# Reshaping a nanobody against a PilZ domain

The target is a PilZ domain-containing protein from Bacillales, possibly one domain of a longer chain.

Target sequence: MLYKRTEYFRYTFGEPLEAEFRIFKAEGQSNPGECKMLDLSPGGAKLYSTYDIPVGQRDVRLSLKFTVYNYPLDIYGKVLWKKPFNQGHMYGFEFEEDRKLGELIIGELKLRRRAEADAER

Starting nanobody: EVQLVESGGGLVQPGGSLTLSCAASGFTVRYSTMAWYRQAPGKKRELVAGIASGSLISYMDSVKGRFTISRDNAKNSVYLQMNSLRAEDTAVYYCATDSWNIFSDDQVWGQGTLVTVSS

Predicted starting complex, target first:
């Protein structure tokens, strides 16, 4: 893994990135929910959703699906906190540790930043 | 060190307008969720307006259509344009920002600026 959990490499999207989550519990999984990704790091993301997602439950696991540049990602994790905003909540979402996934995220972010810089010229 | 400084409060007649400003230092407003809260005497602090990255904006129902939140990245500042002011808008207005990491929902607050709407 290129970054430790406490490192603050973080990419903030100019327009929030569309993403999809699912909630996994002992009883089964939810239907997919829509959310917006406000920022992204190798270890987590800040999300917005109108769906009320549980916080801090050990038996609850989420998946988050999104594409930063070209490669579709499907990441497991959990919500650490939530805060009311608009008609929903902001969420802090922590990814499960995965070295390969962190490297993919960094690579996709570098490609996206390069494309954004070229378009701003 | 993160600091937020509000300004632009004052006395205004019903139906009037004010622009509140929030100058930020120690971080970049472009990459932060910024919000205006207000607190009238004896009341709980309430979210008035918020602006997240991109175009995601939140307003409390009673101010929709009258207040506009905006961001000026060049001046590292956030604004609240308040139009059609009413007596019920009288409060101390606070600028706030989110924590910079996913491990905390803490906010940093300014000192506030008083808005009084009175004839």
């Amino acid at each position: 893994m290129l970054y430790k959990r406490t490192e603050y490499f973080r990419y903030t999207f100019g327009e929030p990135l569309e993403a999809e989550f699912r909630i996994f519990k002992a009883e089964g999984q939810s239907n997919p929910g829509e959310c917006k990704m406000l920022d992204l790091s190798p270890g987590g993301a800040k999300l917005y959703s109108t769906y009320d997602i549980p916080v801090g439950q050990r038996d609850v696991r989420l998946s988050l699906k999104f594409t930063v540049y070209n490669y579709p990602l499907d990441i497991y994790g959990k919500v650490l906190w939530k805060k009311p905003f608009n008609q929903g909540h902001m969420y802090g979402f922590e990814f499960e540790e995965d070295r390969k996934l962190g490297e993919l995220i960094i690579g996709e972010l570098k490609l996206r930043r390069r494309a954004e810089a070229d378009a701003e010229r | 060190e993160v600091q937020l400084v509000e300004s632009g409060g004052g006395l205004v007649q019903p139906g009037g307008s004010l622009t509140l400003s929030c100058a930020a230092s120690g971080f970049t407003v472009r990459y932060s969720t910024m919000a205006w809260y207000r607190q009238a005497p004896g009341k709980k602090r309430e979210l008035v307006a918020g602006i997240a990255s991109g175009s995601l904006i939140s307003y409390m129902d009673s101010v929709k259509g009258r207040f506009t939140i905006s961001r000026d990245n060049a001046k590292n500042s956030v604004y609240l344009q308040m139009n059609s002011l009413r007596a019920e808008d009288t409060a101390v207005y606070y600028c706030a920002t989110d924590s910079w990491n996913i491990f905390s929902d803490d906010q940093v607050w300014g000192q506030g600026t008083l808005v009084t709407v009175s004839s």

The site spans target strands carrying Lys46, Trp81 and Lys83, along with loops around Arg10, Gly14 and Phe85. The binder approaches mainly through its CDR2 and CDR3 loops. Numbering runs sequentially along each chain, without an antibody scheme. None of these binders has been made or tested, so structures and outcomes alike are predictions.

## G50L

What does leucine do in place of CDR2's Gly50? The modelled interface deteriorates. Glycine only grazes target Phe85, and the variant cannot be placed reliably, so crowding is just a guess. The start remains the working design.

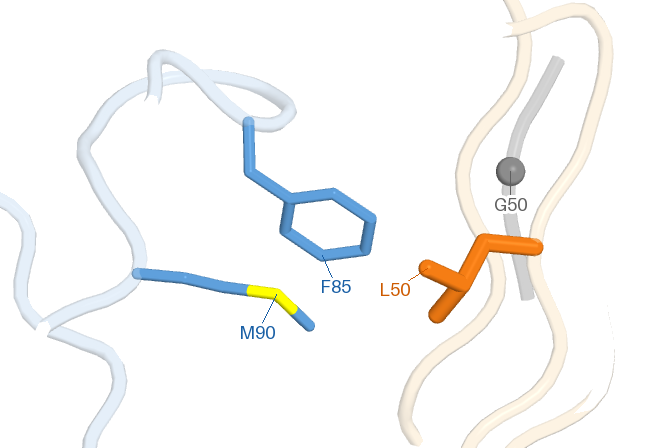
G50L near target Phe85 and Met90, with the old side chain gray, the new one orange and target residues blue. In every panel, a dashed line is a polar contact in that particular model; a bond that most other predictions lack is treated as absent in the text.

## F103L

How does leucine compare with Phe103 in CDR3? It comes out ahead in the prediction and joins the working design. Both pack against target Leu80 and Glu94, but leucine trades Arg5 for Tyr8. Binder Ile102 also reaches target Asp39, suggesting that the smaller side chain lets the loop resettle.

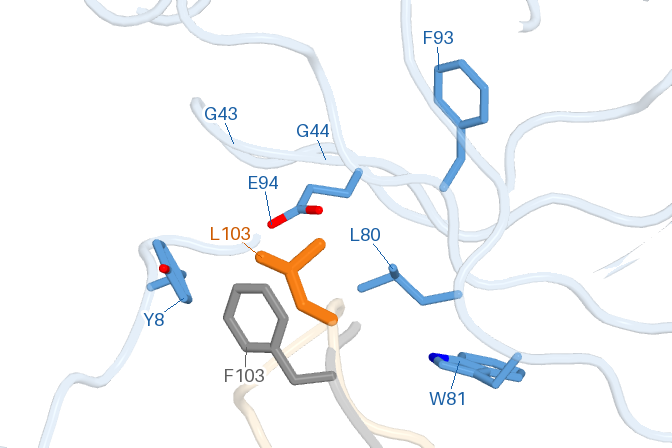
F103L with target Tyr8, Leu80 and Glu94.

## G50L with Leu103

How does G50L fare in this new background? It brings a large predicted loss and is dropped. Glycine's faint contact with target Phe85 again gives way to an uncertain placement, leaving the cause unclear.

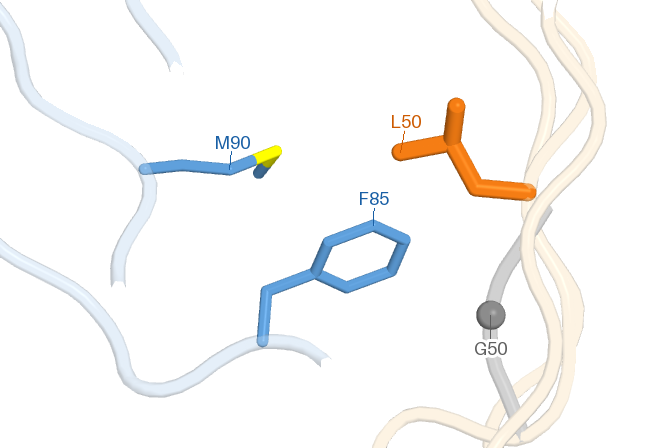
G50L beside target Phe85 and Met90.

## I51F

What about phenylalanine at neighboring Ile51? The replacement is computed to be unfavorable, so isoleucine stays. It scarcely meets target Phe85, and the variant has no dependable binding geometry to explain the result.

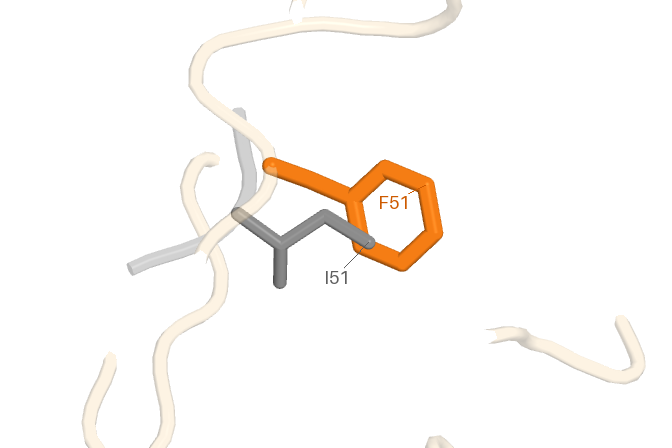
I51F, with no target residue close enough to draw.

## W100D

Can aspartate stand in for CDR3's Trp100? The modelled interface improves, and Asp100 is carried forward. Tryptophan rests against target Arg10, whereas aspartate only brushes Tyr8 and Arg10. Packing does not explain the gain, though a small acidic residue may suit this positively charged neighborhood.

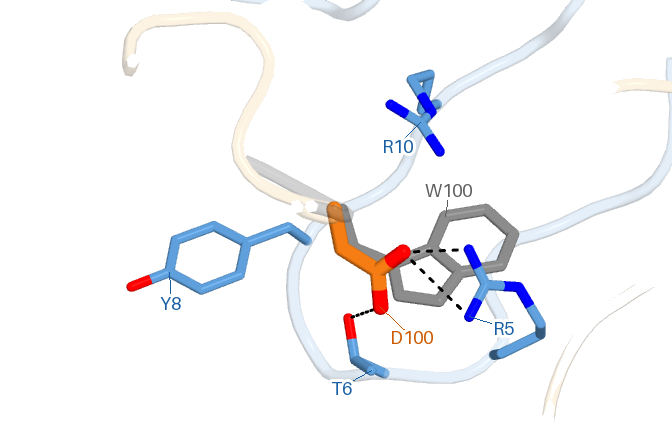
W100D near target Tyr8 and Arg10.

## L103F

What happens if phenylalanine now returns to position 103? It comes out behind in the prediction, and Leu103 stays. The ring adds contact with target Gly43, but binder Ile102, while gaining a backbone hydrogen bond to target Trp81, loses its packing against Asp39, Leu40 and Lys46. The extra bulk may displace its neighbor.

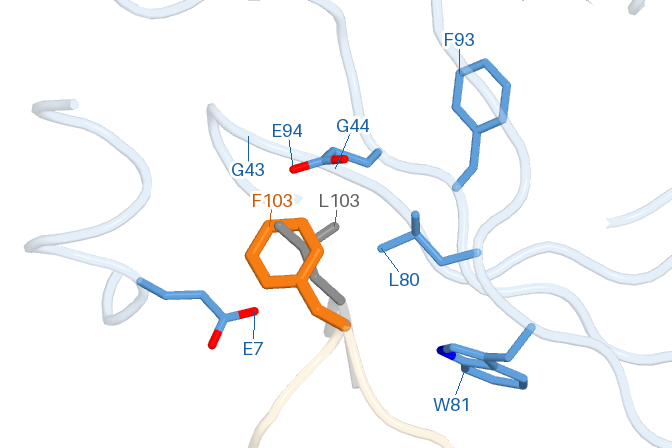
L103F with target Gly43, Leu80 and Glu94.

## G54E

Does glutamate at CDR2's Gly54 make a difference? The prediction hardly moves, and glycine is retained. Glycine skims target Gly14, Glu15 and Pro16, while glutamate skims only Glu15. New contacts nearby, including a hydrogen bond from binder Ser55 to target Glu15, bring no net benefit.

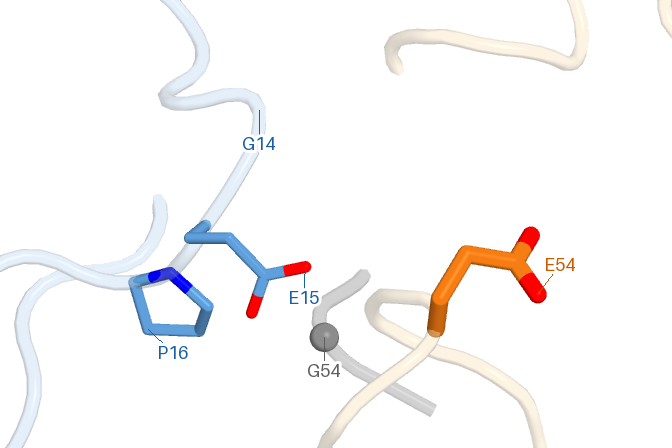
G54E beside target Gly14, Glu15 and Pro16.

## I102Y

How does tyrosine fare at CDR3's Ile102? It gives a predicted gain and enters the working design. Both residues lie against target Gly44 and Ala45, but tyrosine exchanges Arg10, Asp39, Leu40 and Lys46 for Ser41, Gly43, Leu80, Phe93 and Glu94. Its hydroxyl hydrogen-bonds to the target's Gly43 backbone, and its own backbone to Trp81.

Glycines leave the main chain exposed, which plausibly suits a flat ring with a polar tip. Binder Leu103 meanwhile gives up its packing on target Leu80 and Glu94.

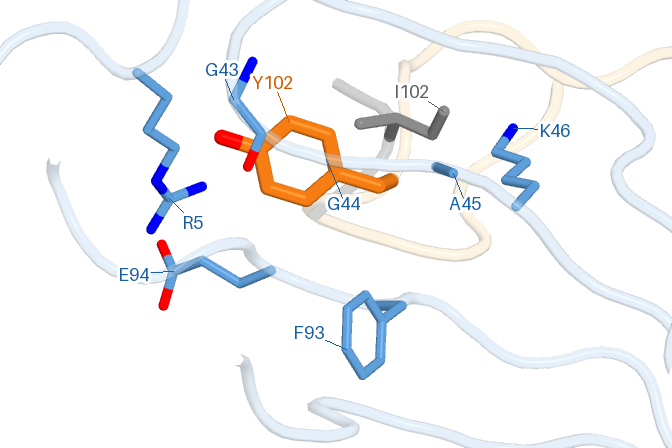
I102Y among target Gly43, Gly44, Ala45, Phe93 and Glu94.

## D100W

With Tyr102 installed, what does restoring Trp100 do? The modelled interface deteriorates sharply, so aspartate stays. Either residue bonds through its backbone to target Arg10 and Lys46, which points to side-chain charge or size as the difference. Binder Asp98 and Asn101 also lose their contacts with target Arg10.

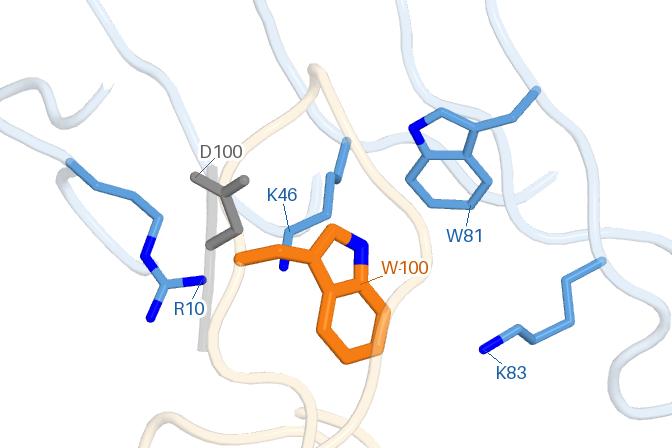
D100W with target Arg10, Lys46, Trp81 and Lys83.

## L56Y

Does tyrosine suit the place of Leu56 in CDR2? It is computed to be strongly unfavorable and is set aside. Leucine touches both Tyr48 and Phe85 on the target. Tyrosine keeps Tyr48 but leaves Phe85 for Pro16 and Lys36, suggesting that bridging the two aromatic rings matters.

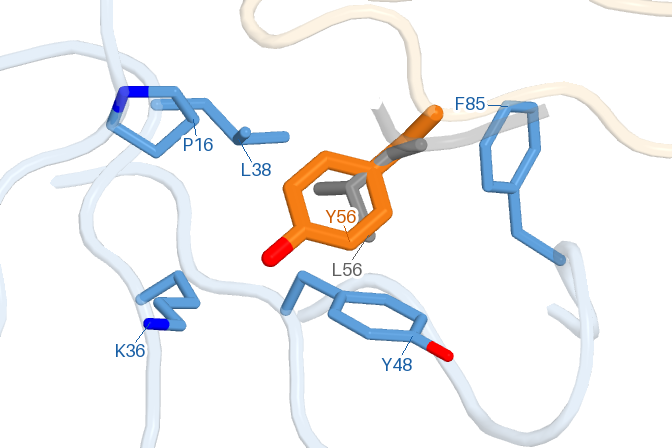
L56Y among target Pro16, Lys36, Tyr48 and Phe85.

## S58F

What if CDR2's Ser58 becomes phenylalanine? The variant falls far behind in the prediction, and serine remains. Both pack against target Phe85 and Asn86, but only serine hydrogen-bonds to the Asn86 backbone. A bulky hydrophobic ring apparently cannot make up for that small polar anchor.

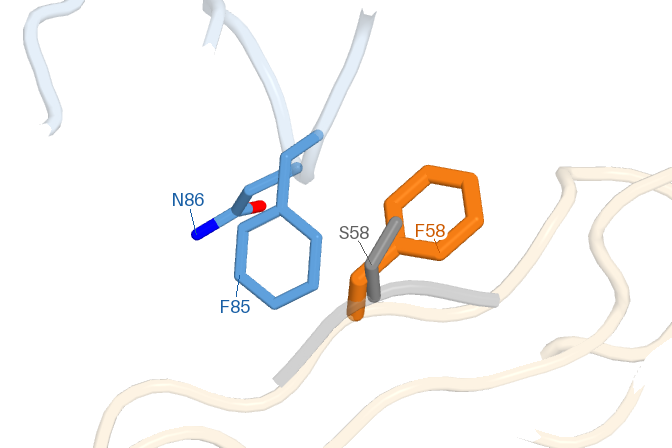
S58F beside target Phe85 and Asn86.

## N101S

How does shortening CDR3's Asn101 to serine play out? The computed result is essentially level, so asparagine stays. Its packing on target Arg10 fades to glancing contacts with Arg10, Ser41, Lys46 and Trp81, implying that this packing contributes little.

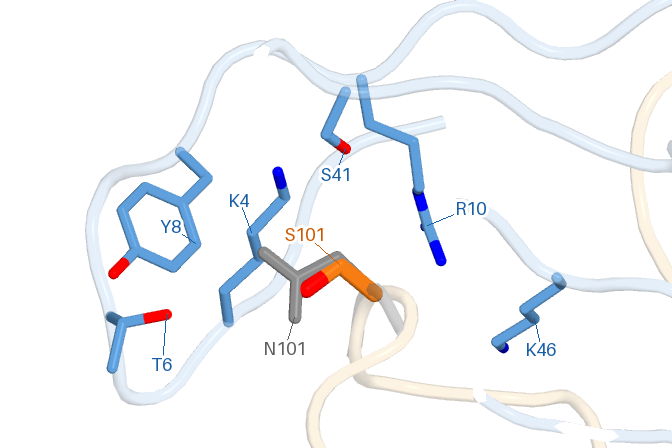
N101S near target Arg10, Ser41 and Lys46.

## D98M

Can methionine replace Asp98 in CDR3? The prediction is about even, and the working design keeps aspartate. Salt bridges to target Lys46 and Lys83 give way to packing on Lys83 and Phe85, while the backbone hydrogen bond moves from Arg10 to Lys83. Nonpolar contact may offset the lost charge pairing.

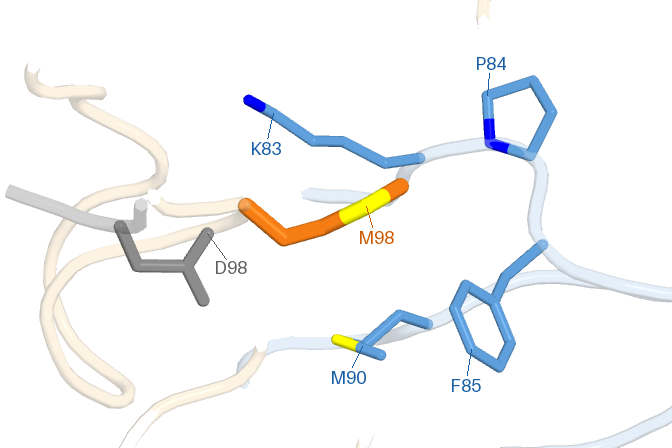
D98M near target Lys83 and Phe85, with the old binder laid onto the new pose.

## G54F

What does phenylalanine do at Gly54? The result is a predicted loss, and glycine stays. By now glycine shares a backbone-to-backbone hydrogen bond with target Gly14. Phenylalanine loses it, and binder Ser53 loses its bond to target Phe13, perhaps because the ring holds the two loops apart.

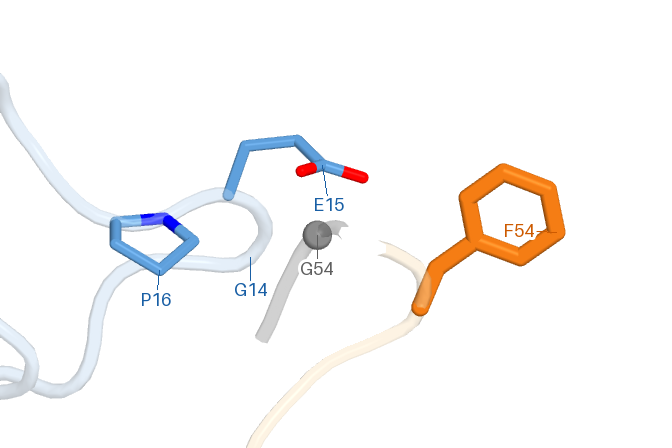
G54F beside target Gly14, Glu15 and Pro16.

## Y102F

What follows when Tyr102 becomes phenylalanine, shedding its hydroxyl? The modelled interface deteriorates greatly, so tyrosine is retained. Most ring packing survives, as does the backbone bond to target Trp81, but the hydrogen bond to Gly43 and the contact with Leu80 disappear. The hydroxyl probably helps hold the ring in position.

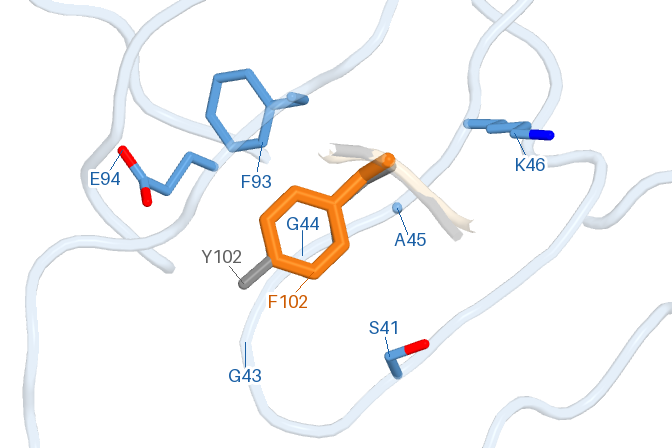
Y102F among target Ser41, Gly43, Phe93 and Glu94.

## S104I

Is isoleucine a match for CDR3's Ser104? It produces a large predicted loss and is discarded. Neither makes more than light contact around target Trp81. The effect may travel through loop shape, since binder Asp98 loses its salt bridge to target Lys46, and binder Asp100 its backbone bond to the same lysine.

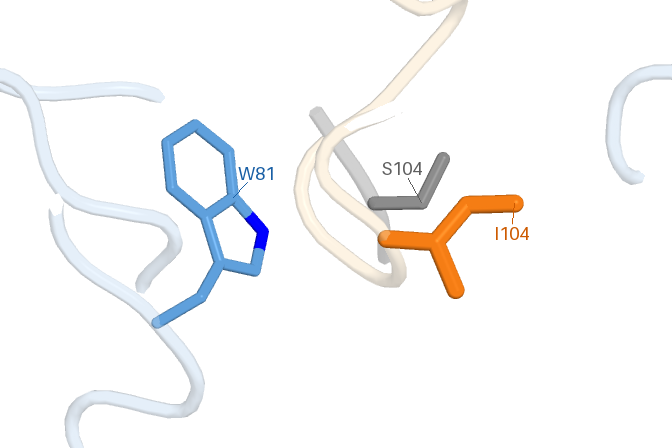
S104I next to target Trp81.

## Q107W

How does tryptophan do at Gln107, near the base of CDR3? It is computed to be unfavorable, and glutamine stays. A faint contact with target Lys83 becomes fuller packing, but binder Asp98 loses its salt bridge there. The ring may compete with aspartate for the lysine.

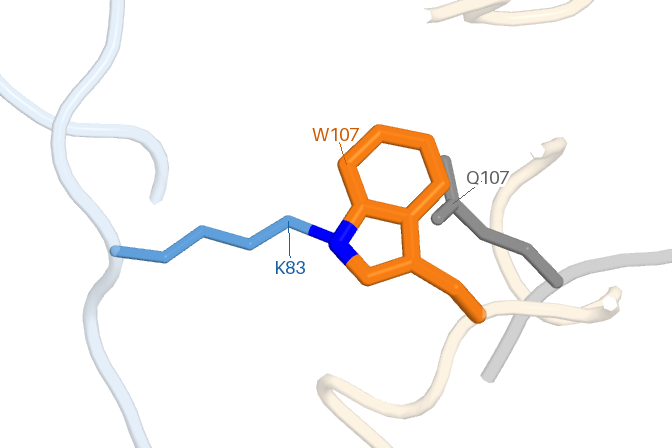
Q107W next to target Lys83.

## W100D/I102Y/F103L

The best design of the series carries these three CDR3 replacements. It comes out far ahead of the start in the prediction, with moderate confidence in its modelled interface.

Final nanobody: EVQLVESGGGLVQPGGSLTLSCAASGFTVRYSTMAWYRQAPGKKRELVAGIASGSLISYMDSVKGRFTISRDNAKNSVYLQMNSLRAEDTAVYYCATDSDNYLSDDQVWGQGTLVTVSS

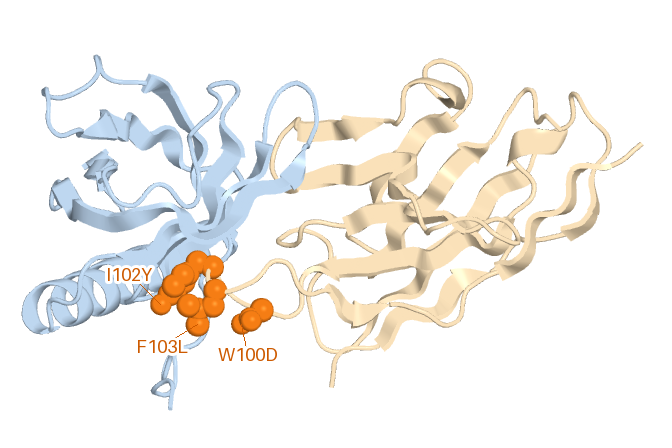
The final complex, with the target pale blue, the binder pale orange and the W100D/I102Y/F103L side chains as orange spheres.

## What this target wants

In CDR3, the predictions favor tyrosine at 102, its ring against target Gly44 and Ala45 and its hydroxyl reaching the Gly43 backbone. They prefer small, acidic aspartate to tryptophan at binder position 100, near target Arg10 and Lys46. Leucine beats phenylalanine at 103, although that comparison is made only alongside Ile102. Position 98 accepts either aspartate's salt bridges or methionine's packing, and 101 tolerates serine.

In CDR2, they favor Leu56 spanning target Tyr48 and Phe85, Ser58 bonding to the target's Asn86 backbone, and Gly54 lying close to target Gly14, though glutamate there is neutral in an earlier background.

The replacements to avoid mostly add bulk: leucine at binder position 50, isoleucine at 104, and the aromatic rings tried at 51, 54, 56, 58 and 107. In these models, extra packing is seldom worth the loss of an existing polar anchor.